Biochemist: The target is a YCII-related domain-containing protein from Actinomycetes: MADTYVYLIHEGDWDSDAYLGGEPTTDAGPAGKDPSAAAASDMDASFPEHKAFQQAVADLGARIMGGAALQNSRYGGTVTPGSGNRAVEDAVYTDGPFTDTSEVITGFYLVETDDEDTARRIAALVPTTSRIEWRKVFPTGM

The starting design is a 66-residue minibinder: SLSAAIKKVAKQMRELVKEMRKNGIPFVYRASGGDDDEDDDERALDYHIQFMSLKSLYIRLVEAAQ

This is the structural model for those sequences.
Amino acid sequence: MADTYVYLIHEGDWDSDAYLGGEPTTDAGPAGKDPSAAAASDMDASFPEHKAFQQAVADLGARIMGGAALQNSRYGGTVTPGSGNRAVEDAVYTDGPFTDTSEVITGFYLVETDDEDTARRIAALVPTTSRIEWRKVFPTGM
Amino acid sequence: SLSAAIKKVAKQMRELVKEMRKNGIPFVYRASGGDDDEDDDERALDYHIQFMSLKSLYIRLVEAAQ
């Protein structure tokens, strides 16, 4: 019987607004200097890390069953719900992540596998610039 | 340049989003529960993997530019 595991990708924040139908700021202008072409060429190389991850998951007999890239930290926050009747006006709303950290959750995967050791190995393969937090999804039957 | 590379990746991501919208690919990947949707799942997953790869590249470029 297969179980599901969630993998939370922690990375630096990113400006997703620049891509989603807005025109990015182009005020660098011709007065801006050309950064190192070597650095740009190195970064311009194909980085198919997530494609390699997809293949590695399949090679381990597991299956990616869900995932998404998440918006930048301005499109979310942390909420401490009110006590009692959970009235929304009693909650504490905080912009951004719970801790004062430069890391945010930038995406996630849901992976199906019937072996917890495989799930642990998959966590080591999820691409990230920082760390992966992972956890088994509780089978409630509900 | 790092600035030019960041702009190039941003353009690639915008073009991918347009293509996903044109083809009806949801931005949240979910494997279907249906028995005749395997080819659609494979295509949707491929799009999502491409987007995740571009996002990861963008984040690295921005971090390198700091």
């Amino acid at each position: 019987m297969a179980d599901t595991y969630v993998y939370l990708i922690h990375e630096g924040d990113w400006d997703s607004d620049a891509y989603l139908g807005g025109e990015p700021t182009t005020d660098a202008g011709p007065a801006g200097k050309d950064p190192s072409a070597a650095a740009a060429s190195d970064m311009d190389a194909s980085f198919p890390e997530h494609k390699a991850f997809q293949q590695a998951v399949a090679d381990l007999g597991a299956r990616i069953m869900g995932g998404a890239a998440l918006q930048n930290s301005r499109y979310g926050g942390t909420v401490t719900p009110g006590s009692g009747n959970r009235a929304v006006e009693d909650a504490v709303y905080t912009d951004g992540p719970f801790t004062d950290t430069s890391e945010v959750i930038t995406g996630f995967y849901l992976v199906e596998t019937d072996d917890e050791d495989t799930a642990r190995r998959i966590a080591a393969l999820v691409p990230t610039t920082s760390r992966i937090e992972w956890r088994k999804v509780f089978p409630t039957g509900m | 340049s790092l600035s030019a590379a960041i702009k190039k990746v941003a353009k690639q991501m915008r073009e991918l989003v347009k293509e996903m919208r044109k083809n009806g690919i949801p931005f949240v990947y979910r494997a279907s529960g249906g028995d005749d949707d395997e080819d659609d799942d494979e295509r949707a997953l491929d799009y999502h993997i491409q987007f995740m790869s571009l996002k990861s590249l963008y984040i690295r470029l921005v971090e390198a530019a700091q």

Where does it sit?

Structural biologist: Its second helix spans the target from Trp14 to the helix bearing His50 and Lys51. Its first helix meets target Tyr19, and its loop pairs with the target strand at Met65 and Gly67. All structures and outcomes here are computed, with no experimental test behind them.

Biochemist: What does Leu45Phe do in the binder's second helix?

Structural biologist: It is predicted to impair binding. Phenylalanine meets target Gln54 and Ile64 just as leucine does, but binder Tyr29 loses touch with Ile64, suggesting that the ring crowds this corner. Leucine stays.

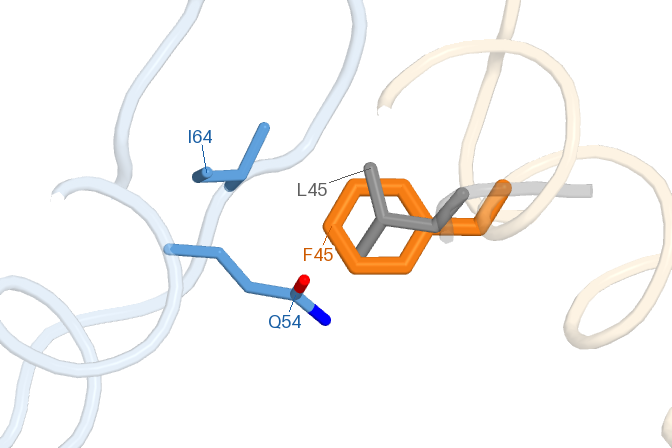
Leu45Phe, with the old side chain gray, the new one orange, and target Gln54 and Ile64 blue. Only one of the repeated predictions is pictured each time, with dashes for its possible hydrogen bonds; the description keeps to bonds found in a majority of the models.

Biochemist: And Lys7His, in the first helix?

Structural biologist: Predicted binding is essentially unchanged. Neither side chain holds a lasting contact with the target, and the starting sequence remains the working design.

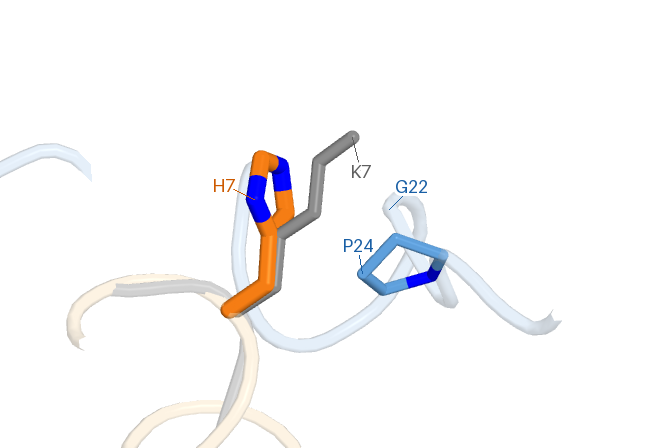
Lys7His near target Gly22 and Pro24, with the old binder laid onto the new pose.

Biochemist: What about Phe51Thr, in the second helix?

Structural biologist: This variant is expected to be a much weaker binder. Phenylalanine rests against target Ala69, which threonine hardly reaches. The binder shifts, and its Tyr29 loses target Ile64, Gly66 and the backbone hydrogen bond to Gly67. The ring, which is retained, may brace the whole arrangement.

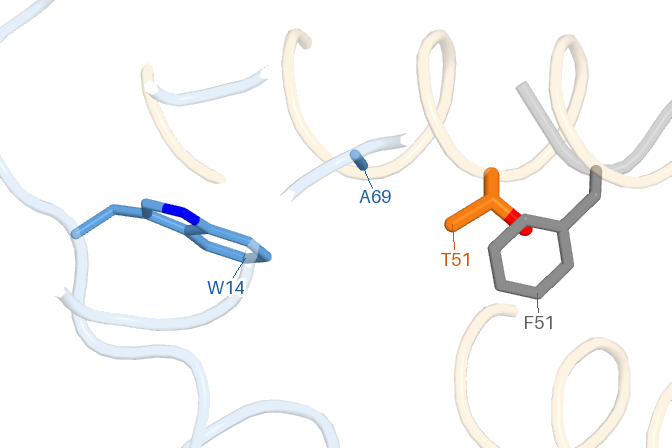
Phe51Thr beside target Trp14 and Ala69.

Biochemist: How does Lys7Arg + Tyr58Asp fare, with one swap in each helix?

Structural biologist: Predicted binding is sharply reduced, so both are dropped. Tyr58 lies against target Trp14 and Tyr19 and hydrogen-bonds to the latter. The variant has no reliable pose from which to read contacts. Putting a charge against that aromatic patch is the likelier cause, though the swaps aren't separated.

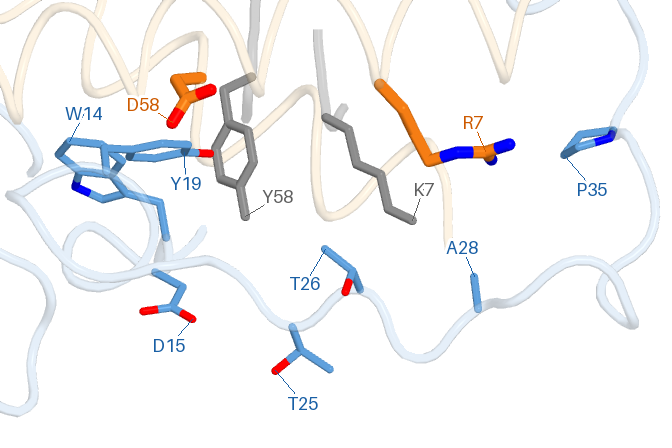
Lys7Arg + Tyr58Asp laid onto the earlier pose, with target residues including Trp14, Asp15 and Tyr19.

Biochemist: And Lys55Asp + Ala64Gln, both in the second helix?

Structural biologist: Predicted binding stays about level, and neither is kept. Lys55 forms a salt bridge with target Glu11, hydrogen-bonds to Thr106 and contacts Trp14 and Ala69. Aspartate only grazes Ala69 and Thr106, and binder Met13 also loses target Trp14. Position 64 stays free either way. The contacts don't explain why these losses are tolerated.

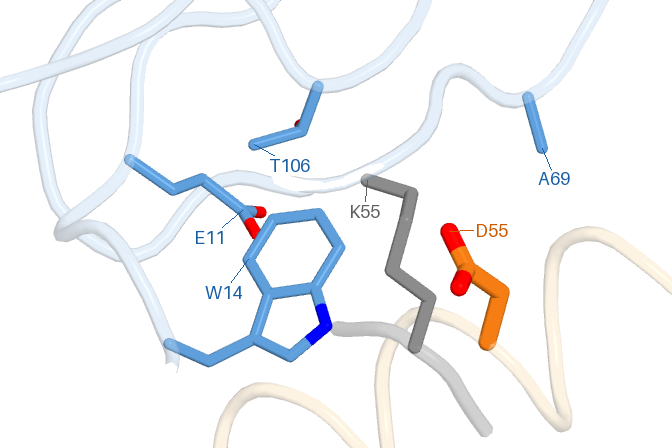
Lys55Asp with target Glu11, Trp14, Ala69 and Thr106.

Biochemist: What about Leu57Phe + Ile59Tyr, on the same helix?

Structural biologist: The pair is predicted to impair binding and is set aside. Phe57 keeps target Phe47 and adds Met43. Tyr59 keeps target Glu11 and Trp14, trades Thr106 for Thr129 and hydrogen-bonds to the Gly12 backbone. However, binder Leu45 loses target Gln54 and Ile64, and binder Tyr58 loses target Trp14. The added bulk may unseat other parts of the helix.

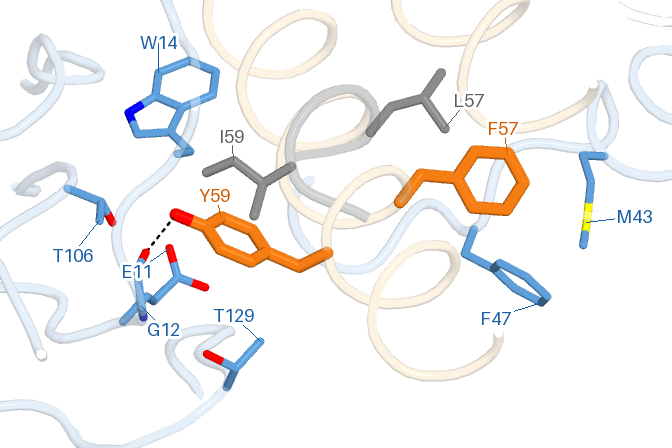
Leu57Phe + Ile59Tyr with target residues including Gly12, Trp14, Met43 and Phe47.

Biochemist: And His48Phe, earlier in that helix?

Structural biologist: Predicted binding is improved. Histidine has no stable partner on the target, whereas phenylalanine settles against target Gly67, Ala68 and Tyr109. Those small strand residues probably leave room for a flat, nonpolar ring. This becomes the working design.

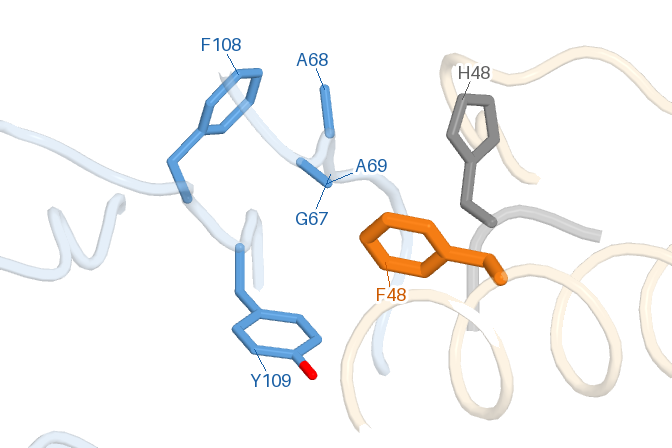
His48Phe with target residues including Gly67, Ala68 and Tyr109.

Biochemist: What does Glu63Phe do near the binder's C-terminus?

Structural biologist: It makes little difference to predicted binding. In the working design, glutamate only brushes target Gly12. Phenylalanine contacts Gly12 and Asp13, but the extra contact brings no evident benefit, and the swap isn't adopted.

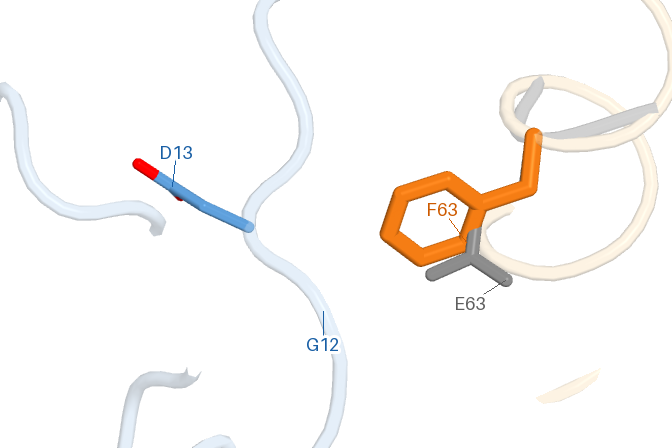
Glu63Phe beside target Gly12 and Asp13, with the old binder laid onto the new pose.

Biochemist: How about Ile49Tyr + Ser53Thr, a turn apart in the second helix?

Structural biologist: Together they are expected to give a far weaker binder, so neither carries forward. Tyrosine keeps isoleucine's target partners, His50, Lys51, Gln54 and Tyr109, and adds Ile64. Where serine skims the target, threonine contacts Pro48 and hydrogen-bonds to the His50 backbone. Binder Arg60 loses target Thr129. Crowding against the target helix is plausible, but either swap could be responsible.

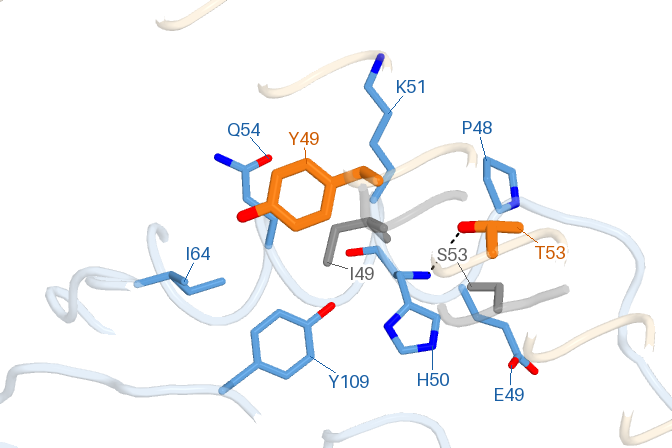
Ile49Tyr + Ser53Thr with target residues including Pro48, His50, Lys51 and Ile64.

Biochemist: And Val28Asn, in the binder's loop?

Structural biologist: Predicted binding is reduced. Valine lightly touches target Gly67 and Ala68. Asparagine sits more firmly on Ala68, but the pose moves and binder Ala10 loses target Ala18. A polar amide may suit this spot poorly, and valine remains.

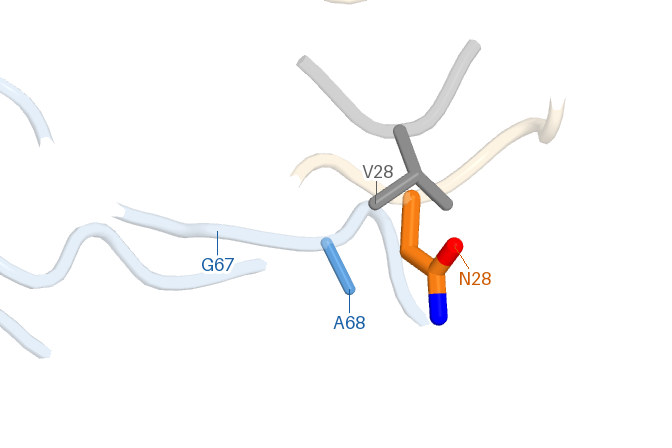
Val28Asn beside target Gly67 and Ala68.

Biochemist: What about its neighbour, Tyr29Trp?

Structural biologist: That is predicted to impair binding severely. Both rings lie along target Ile64, Met65 and Gly66, and the backbone hydrogen bond to Gly67 survives. Binder Ile59 loses target Thr106, but the contacts don't account for so large a drop. Tyrosine stays.

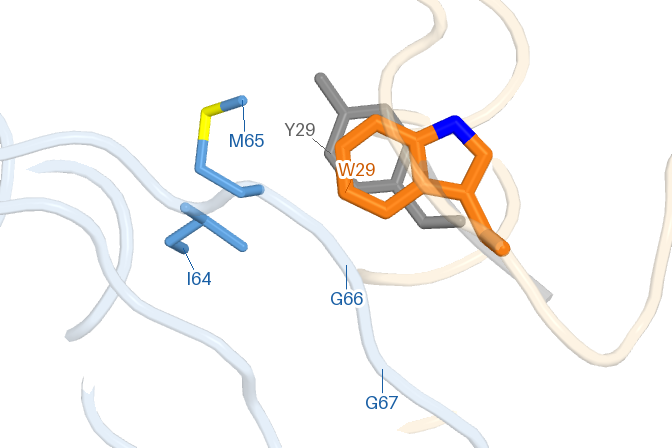
Tyr29Trp along target Ile64, Met65, Gly66 and Gly67.

Biochemist: And Lys22Arg + Glu63Leu, one in each helix?

Structural biologist: This variant is expected to be a stronger binder, and both swaps join the working design. Neither residue at 22 engages the target. Leu63 rests on target Gly12, which glutamate scarcely reaches. Nearby, binder Val62 gains target Trp14 and Ser16, and binder Tyr58 hydrogen-bonds to the target's Ala18 backbone. Leucine may help this end settle, although its contribution isn't isolated, and the earlier phenylalanine suggests that being nonpolar isn't enough.

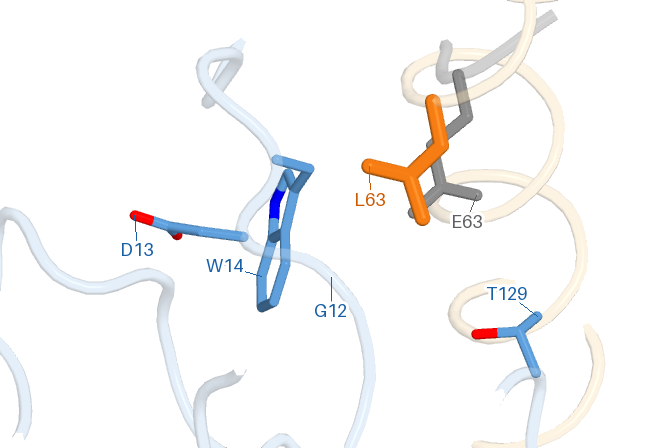
Glu63Leu with target Gly12, Asp13, Trp14 and Thr129.

Biochemist: What does Lys8Arg do in the first helix?

Structural biologist: Predicted binding holds steady. Lysine's contact with target Ala39 disappears, while binder Leu54 picks up target Met43. Position 8 seems peripheral, and lysine is kept.

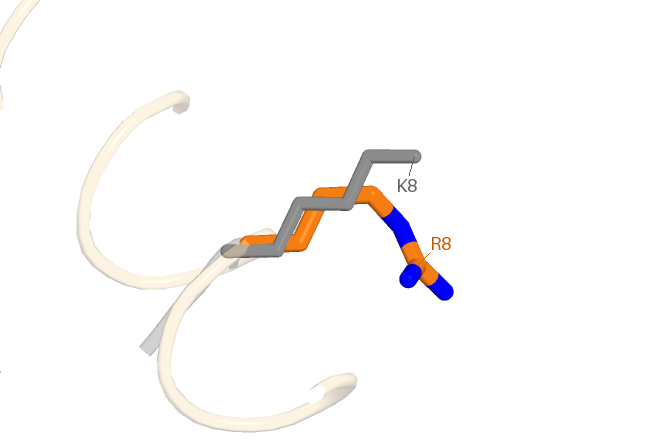
Lys8Arg, with the old binder laid onto the new pose and no target residue close enough to draw.

Biochemist: How about Tyr29Phe + Leu57Ile, in the loop and second helix?

Structural biologist: There is no appreciable change in predicted binding, and neither is adopted. Phe29 preserves tyrosine's contacts with target Ile64 through Gly67, including the backbone bond, so the hydroxyl looks dispensable. Leu57 now touches target Met43 and Phe47, while isoleucine keeps only Phe47.

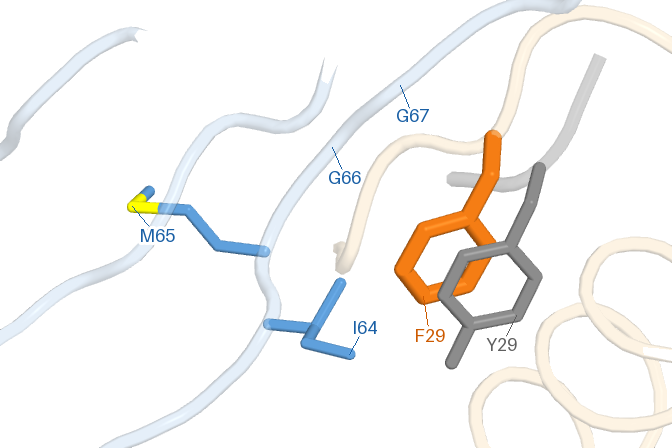
Tyr29Phe along target Ile64, Met65, Gly66 and Gly67.

Biochemist: And Lys11Arg, back in the first helix?

Structural biologist: Predicted binding is about the same. Lysine contacts target Thr25, whereas arginine just grazes Glu23, and binder Arg14 gains a hydrogen bond to the target's Gly21 backbone. Either positive side chain seems acceptable beside this loop. Lysine stays.

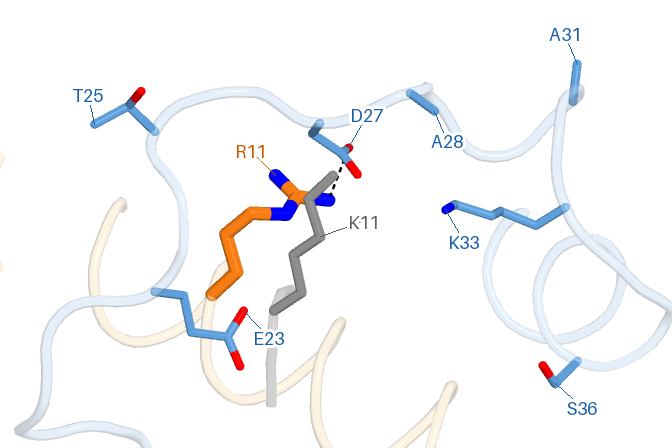
Lys11Arg with target residues including Glu23, Thr25 and Asp27.

Biochemist: What about Ser53Asp, in the second helix?

Structural biologist: It is predicted to improve binding and is carried forward. Serine makes only glancing contacts. Aspartate nestles against target Pro48 and His50 and hydrogen-bonds to the backbone of Glu49, His50 and Lys51. Those three begin a helix, where free backbone NH groups favor a negative charge, so aspartate probably caps it. The earlier, uncharged threonine bonds to His50 alone.

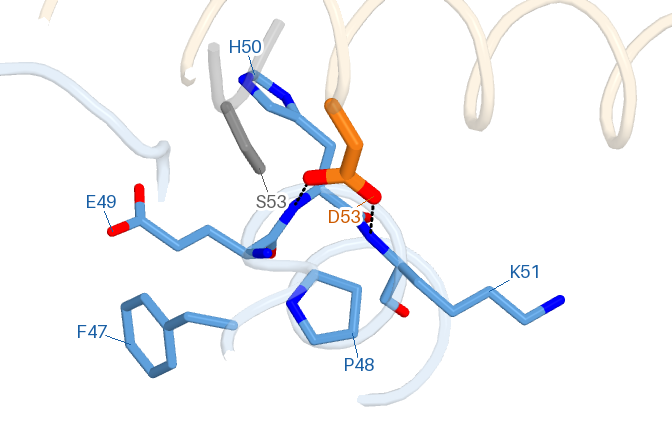
Ser53Asp with target Phe47, Pro48, Glu49, His50 and Lys51.

Biochemist: Which design comes out best overall?

Structural biologist: The one carrying Lys22Arg + His48Phe + Ser53Asp + Glu63Leu, which is expected to be a much stronger binder than the start: SLSAAIKKVAKQMRELVKEMRRNGIPFVYRASGGDDDEDDDERALDYFIQFMDLKSLYIRLVLAAQ

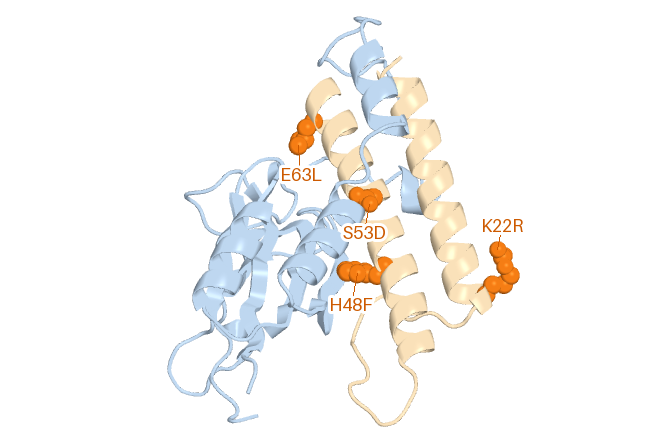
The final complex, with the target pale blue, the binder pale orange and the changed side chains as orange spheres.

Biochemist: So what does this target want from a binder?

Structural biologist: The predictions favor a largely nonpolar helix face, with phenylalanines at 48 and 51 over the target's Gly67 to Ala69 strand, and aspartate at 53 to meet the start of the target helix. They favor loop backbone pairing with that strand, with tyrosine or phenylalanine at 29. Paired swaps give less certain support for Ile49, for Tyr58 against target Trp14 and Tyr19, and for Leu63 beside target Gly12. The swaps at binder positions 7, 8 and 11, taken singly, matter little.

The predictions argue against shrinking 51 to threonine, enlarging 45 to phenylalanine or 29 to tryptophan, and placing asparagine at 28. More tentatively, they discourage aspartate at 58 and bulky rings at 49, 57 and 59. Gaining contacts at one position can coincide with losing them elsewhere, so each swap needs judging across the whole interface.